Researcher: The target is an HTH cro/C1-type domain-containing protein: MPVLKTRIHELRKERKMQQSALAELVGVRRETIGNLENGKYNPSLKLAMDIAKVFGKPVEYIFQFEEEEK

The starting nanobody, numbered sequentially along its chain, is: EVQLLESGGGEVQPGGSLRLSCAASGFTFSDSFMSWYRQAPGKQREWVSVINDKGVAAYAESVKGRFTISRDNAKNTLYLQMSSLRAEDTAVYYCAKAAVDYFSLSYDDFGYWGQGTLVTVKP

Modelled complex:
Amino acid sequence: MPVLKTRIHELRKERKMQQSALAELVGVRRETIGNLENGKYNPSLKLAMDIAKVFGKPVEYIFQFEEEEK
Amino acid sequence: EVQLLESGGGEVQPGGSLRLSCAASGFTFSDSFMSWYRQAPGKQREWVSVINDKGVAAYAESVKGRFTISRDNAKNTLYLQMSSLRAEDTAVYYCAKAAVDYFSLSYDDFGYWGQGTLVTVKP
Repeated sequence: MPVLKTRIHELRKERKMQQSALAELVGVRRETIGNLENGKYNPSLKLAMDIAKVFGKPVEYIFQFEEEEK
Repeated sequence: EVQLLESGGGEVQPGGSLRLSCAASGFTFSDSFMSWYRQAPGKQREWVSVINDKGVAAYAESVKGRFTISRDNAKNTLYLQMSSLRAEDTAVYYCAKAAVDYFSLSYDDFGYWGQGTLVTVKP
């Protein structure tokens, strides 16, 4: 099963934005942002698009799926 | 075509206030996340604030408590109320809209930008 990699942590740190602030902007719990940053959760399309709007970056720049090593 | 036009910049004394406006056209403003950025001479452009389509806002730590972003969807206008201004706030301020192409990796721009409005806080 592919593993989600994200640039959310990097982009958030560049802006000195807390996880809770991002969560509020995109309508989710802070815990959801934390799990997403750690690749433990595949976002809905709506959530991914809203995160892209916050950072002004394409979805494919922020989110990438990589194959797991077998 | 997306157009963003900033206004309201000028000279102000330290501790003073200014309100910046950004007139927006060419897109559905009420559905957009809108941002302010600034660029001081010789510095990289830095993020100042973002407001989502529901009016929820976030701020850079350096301006938190002094700046307020807001929007008027009926007028297609974004605002930045600046107070307690300091010399380090001197910059060209840009209104920005997130990129419309969510899935193109060949697009180098981070969104659409206005021409900028200069804010000068006298020493």

Modeller: The structures and the effect of every mutation are computed predictions, not measurements.

Researcher: The first candidate mutates the binder with F33→K and L105→W. In CDR1, F33 rests on target D50, K53 and V54, while L105 in CDR3 touches target E60. What happens?

Modeller: Predicted affinity falls sharply, and no reliable binding pose emerges. A lysine beside target K53 may be repelled where the ring packs well, though the bulky tryptophan could also contribute.

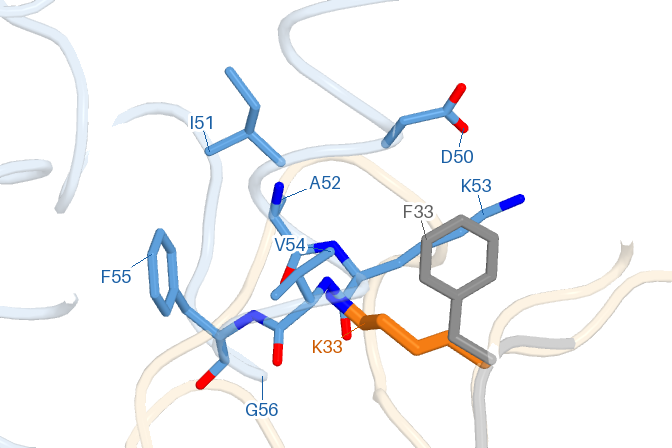
F33→K is overlaid on the earlier pose near target D50, K53 and V54, with the old side chain gray, the new one orange and target residues blue. Dashes in these pictures mark polar contacts in a single prediction; a bond that most other predictions lack is treated as absent in the text.

Researcher: What about N52→Y and A58→L in CDR2? Both original residues touch target L25, and N52 hydrogen-bonds to its backbone.

Modeller: The modelled interaction gets much weaker, leaving the binder's placement uncertain. Two larger side chains probably crowd the surface around target L25, and the asparagine's bonding amide is gone.

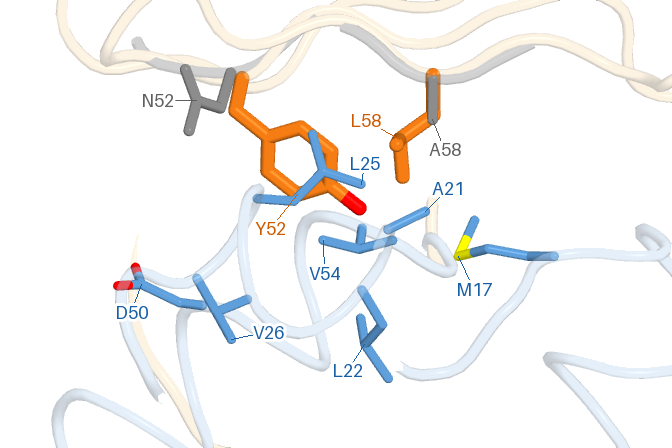
N52→Y and A58→L are overlaid on the earlier pose near target A21, L22 and L25.

Researcher: Next come V50→P in CDR2 and Y102→D in CDR3. V50 touches target L25. Y102 lies against target M49, A52, K53 and V59, and bonds backbone to backbone with V59.

Modeller: This is predicted to weaken binding, so the starting design remains the running best. There is no dependable pose to inspect, but proline may disturb its strand, and aspartate seems poorly suited to a largely nonpolar patch.

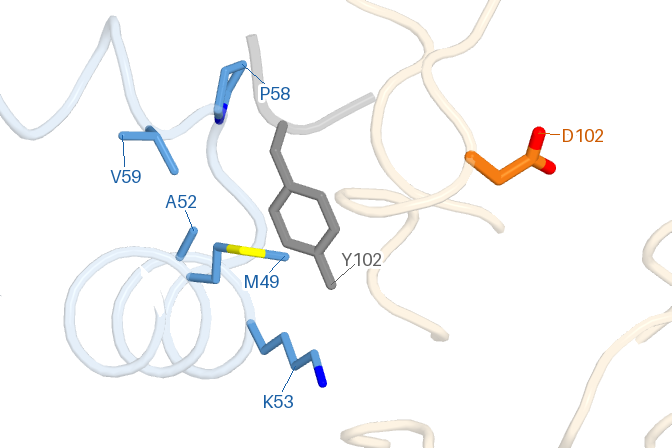
Y102→D is overlaid on the earlier pose beside target M49, A52, K53 and V59.

Researcher: And Y102→F at that same patch, with G111→F in CDR3, where glycine has no consistent target contact?

Modeller: Predicted affinity rises, making this the running best. F102 sits against target L45 and V59, F111 reaches target F55 and G56, and binder Y107 gains contact with target Y61. Added nonpolar packing is a likely reason, though neither mutation can take the credit alone.

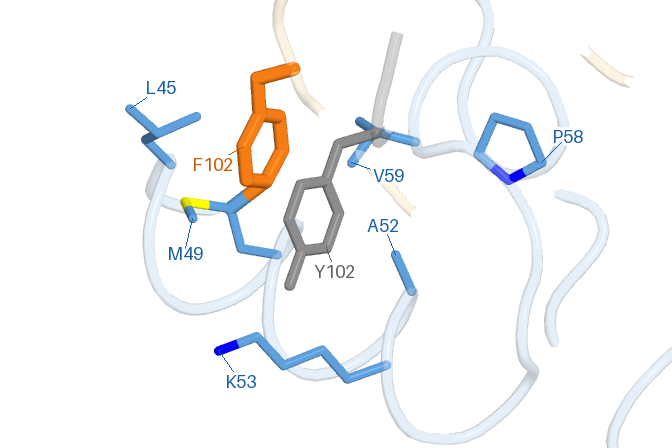
Y102→F is shown with target L45, M49 and V59.

Researcher: Suppose both rings gain a hydroxyl, through F102→Y and F111→Y. F102 currently meets target L45 and V59, and F111 meets target F55 and G56.

Modeller: Predicted affinity is about the same, and the running best keeps both phenylalanines. Y102 touches target M49, while Y111 hydrogen-bonds to the target F55 backbone and stays against G56. Binder A98 loses contact with target K53. Gains and losses may cancel, with either ring acceptable in this setting.

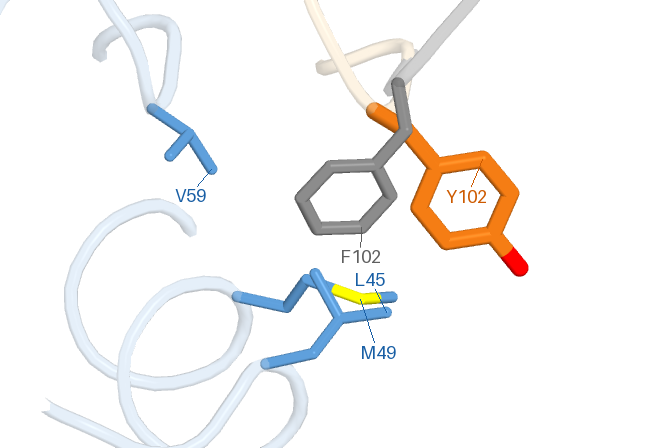
F102→Y is shown beside target L45, M49 and V59.

Researcher: How do N52→D and F102→L fare? N52 touches target L25 and bonds to its backbone, and F102 contacts target L45 and V59.

Modeller: The modelled interaction gets weaker. D52 still touches L25 but loses the hydrogen bond, plausibly because aspartate cannot donate one to a backbone carbonyl. L102 meets target M49 instead, and binder Y107 loses target Y61. Leucine may fill this space less well than a ring.

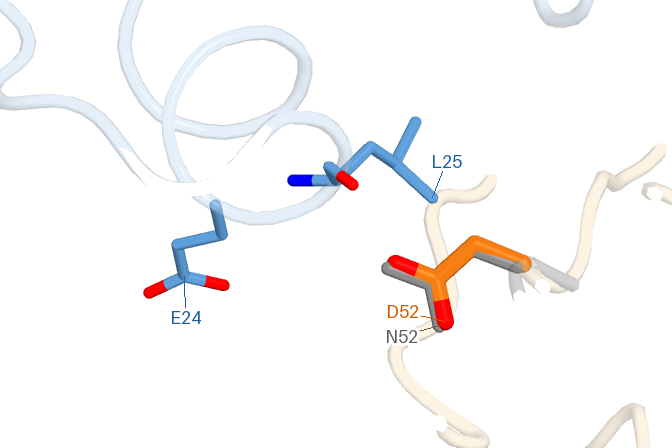
N52→D is shown with target E24 and L25.

Researcher: Now take Y107→F and F110→T in CDR3. Y107 lies against target E60 and Y61, and F110 against the target loop at G56, K57 and P58.

Modeller: Predicted affinity is higher, and both mutations enter the running best. F107 keeps the same partners, so the hydroxyl appears dispensable. T110 still touches K57 and P58, and its backbone now hydrogen-bonds to that of G56. The smaller side chain may let the two main chains approach more closely.

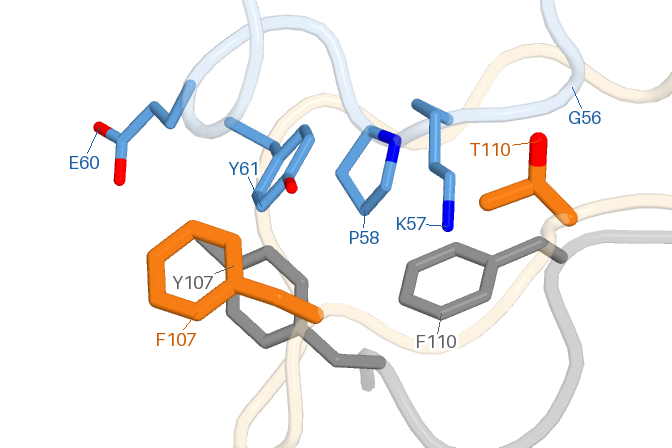
F110→T and Y107→F are shown with target G56, K57, P58, E60 and Y61.

Researcher: What of A98→G and D109→S, also in CDR3? A98 touches target K53, and D109 forms a salt bridge with target K57.

Modeller: The pair is predicted to strengthen binding and is carried into the running best. G98 only grazes K53, while S109 trades the salt bridge for a hydrogen bond to the target G56 backbone. Smaller residues may help CDR3 settle along the target loop, outweighing the lost charge pairing.

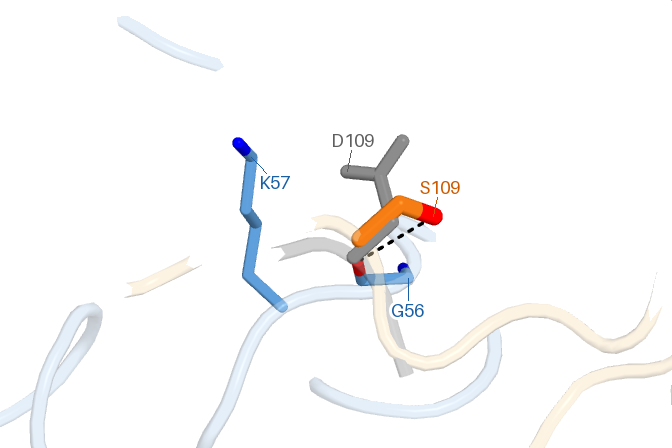
D109→S is shown beside target G56 and K57.

Researcher: The next candidate has A99→W and V100→F in CDR3. A99 just brushes target A52 and K53, and V100 rests on target M49 and K53.

Modeller: Predicted affinity is far lower, and the binder finds no convincing pose. There is probably too little room against this target helix for two adjacent large rings.

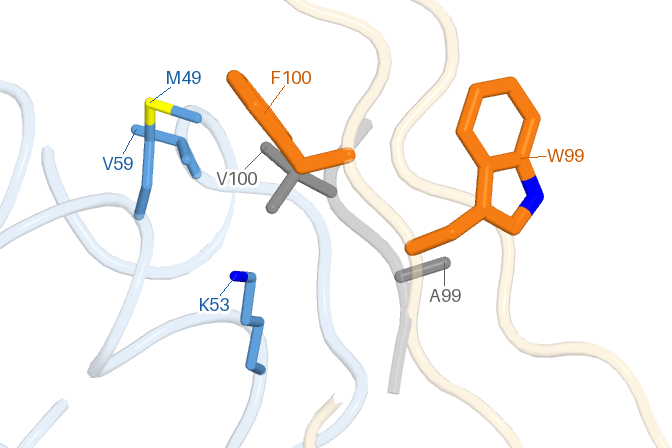
V100→F and A99→W are shown with target M49, K53 and V59.

Researcher: What about F33→V with F102→Y? F33 covers target D50, K53 and V54. In the running best, F102 touches target L45, M49 and V59 and shares a backbone hydrogen bond with target E60.

Modeller: The modelled interaction gets much weaker. The pose shifts, V33 retains only K53, and Y102 keeps only M49 and V59. Binder V100 moves from target M49 and K53 to K57, and binder D101 loses its backbone bond to target V59. Valine may be too small to seat the binder on the helix, although the tyrosine could share the blame.

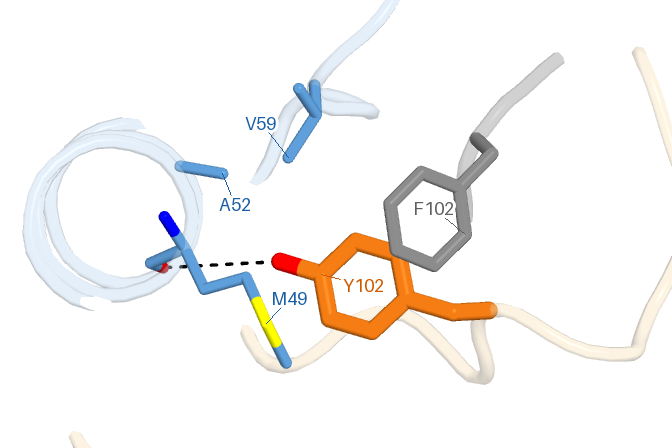
F102→Y is shown near target M49, A52 and V59, with the old binder overlaid on the new pose.

Researcher: And F102→N with S104→P? F102 occupies the target's L45, M49 and V59 patch, and S104, further along CDR3, touches target P58.

Modeller: Predicted affinity falls steeply. N102 makes no lasting contact, and P104 only skims target P58 and E60. Binder V100 gains target A52, but binder D101 and S109 lose their bonds to the target backbone, and binder F103 leaves target E60. Removing a nonpolar anchor while stiffening the loop probably pulls CDR3 out of alignment.

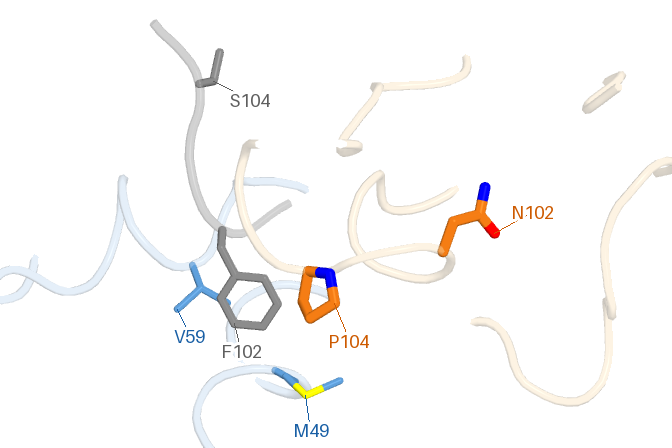
F102→N and S104→P are shown near target M49 and V59, with the old binder overlaid on the new pose.

Researcher: Consider F33→D and F102→T. These replace the ring on target D50, K53 and V54 and the ring on target L45, M49 and V59.

Modeller: That is predicted to weaken binding greatly, with no trustworthy pose. Short polar residues are unlikely to replace the packing of two rings, and aspartate may also be repelled by target D50.

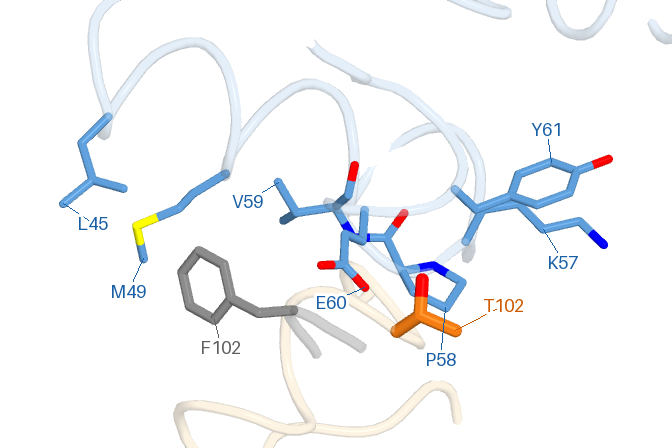
F102→T is overlaid on the earlier pose near target L45, M49, V59 and E60.

Researcher: What do F33→Y and T110→Y do? F33 sits on target D50, K53 and V54. T110 now nestles against target G56, K57 and P58, hydrogen-bonding to the backbone of G56 and K57.

Modeller: Predicted affinity is much lower. Y33 keeps its packing and adds a bond to the target L25 backbone, but Y110 hardly reaches G56. The pose shifts, and although binder V100 gains target A52, binder D101 and F102 lose their backbone bonds and F102 leaves target V59. Losing threonine's close fit seems the likelier cause, but Y33 may also drive the shift.

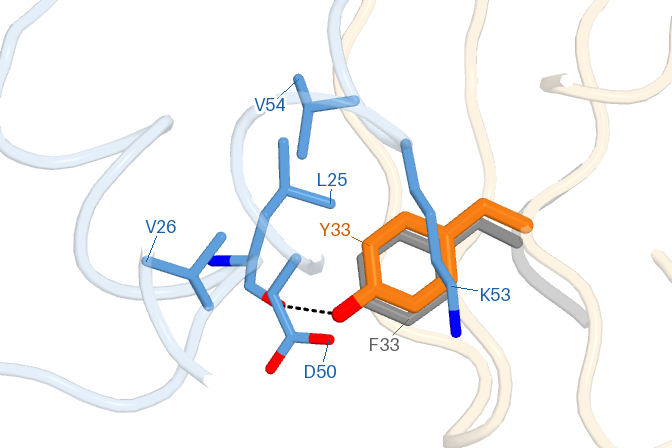
F33→Y is shown with target L25, D50, K53 and V54.

Researcher: How about T110→Q and F111→H? T110 grips the target loop from G56 to P58, and F111 lies on target F55 and G56.

Modeller: The modelled interaction gets far weaker. Neither new residue keeps a stable contact. Binder V100 and F102 both lose target M49, and binder D101 loses its bond to target V59. A longer side chain at 110 and a more polar ring at 111 may loosen this stretch and unsettle the rest of CDR3.

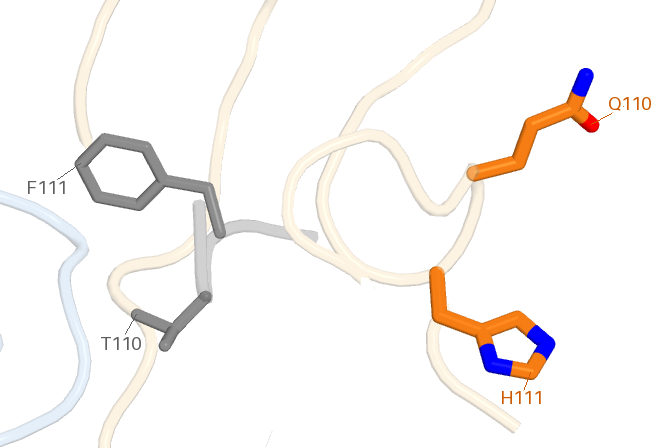
T110→Q and F111→H are shown with the old binder overlaid on the new pose.

Researcher: Another candidate pairs F33→K with S104→L. F33 contacts target D50, K53 and V54, and S104 contacts target P58.

Modeller: Predicted affinity falls a long way, and the binder cannot be placed with confidence. Both candidates containing K33 behave this way, which casts suspicion on the lysine, though it never appears alone.

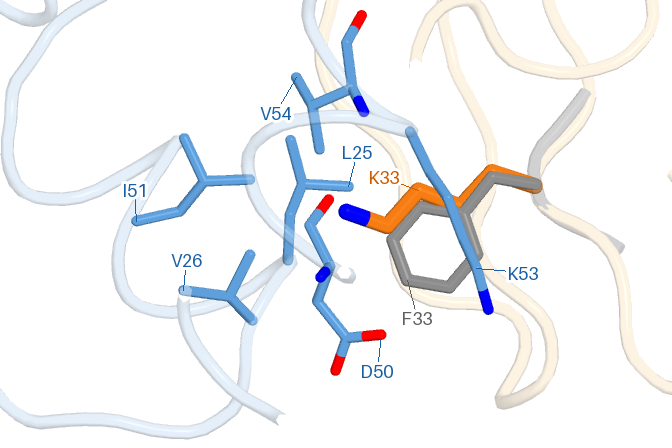
F33→K is overlaid on the earlier pose near target L25, D50, K53 and V54.

Researcher: And D101→S with F102→Y? In CDR3, D101 pairs its backbone with target V59. F102 does so with target E60 while touching target L45, M49 and V59.

Modeller: Predicted affinity is lower, so the running best stands. S101 preserves the backbone bond, but Y102 only brushes E60. The hydroxyl may fit poorly in the loop's present arrangement, even though tyrosine is tolerated in an earlier one. An effect of the serine cannot be excluded.

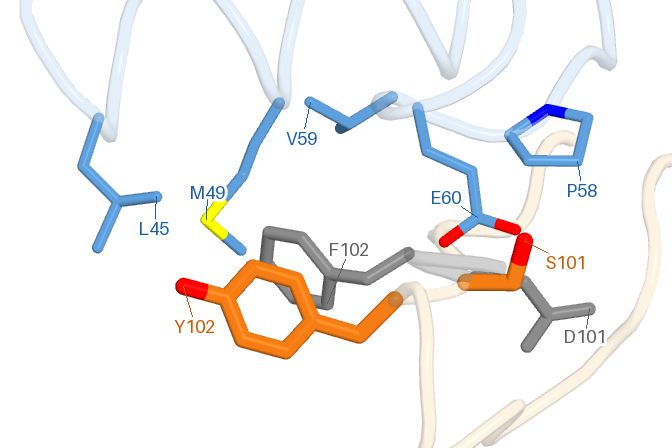
F102→Y and D101→S are shown with target L45, M49, V59 and E60.

Researcher: Which design is best overall?

Modeller: It carries A98→G, Y102→F, Y107→F, D109→S, F110→T and G111→F. Its predicted affinity is far higher than the starting design's, and its interface is modelled with confidence. The sequence is: EVQLLESGGGEVQPGGSLRLSCAASGFTFSDSFMSWYRQAPGKQREWVSVINDKGVAAYAESVKGRFTISRDNAKNTLYLQMSSLRAEDTAVYYCAKGAVDFFSLSFDSTFYWGQGTLVTVKP

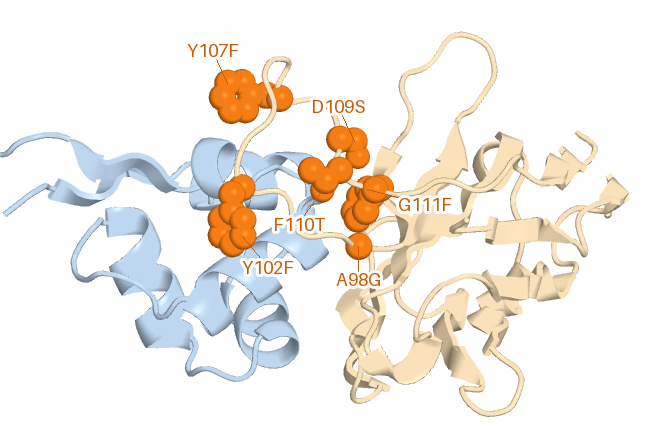
The whole final complex is shown with the target pale blue, the binder pale orange and the side chains that differ from the start as orange spheres.

Researcher: What does this target want from a binder?

Modeller: The predictions favor phenylalanine at binder position 33, over target D50, K53 and V54, and at 102, against target L45, M49 and V59. They also favor aromatic rings at binder 107, by target Y61, and 111, by target F55 and G56.

Between these patches, they favor a CDR3 that follows the target's main chain. Binder D101 and F102 pair with the backbone of target V59 and E60, while the small hydroxyl-bearing S109 and T110 bond to the backbone around target G56. In CDR2, compact residues surround target L25, with N52 as a likely hydrogen-bond donor. In the binder's framework, Y37 hydrogen-bonds to target R15 and W47 rests on target R15 and M17, though neither is varied.

Because the mutations come in pairs, the cautions are inferences too. The predictions disfavor charged or small residues at binder 33, non-aromatic residues at 102, added bulk at 52 and 58 or at 99 and 100, proline at 50 or 104, and larger replacements for T110.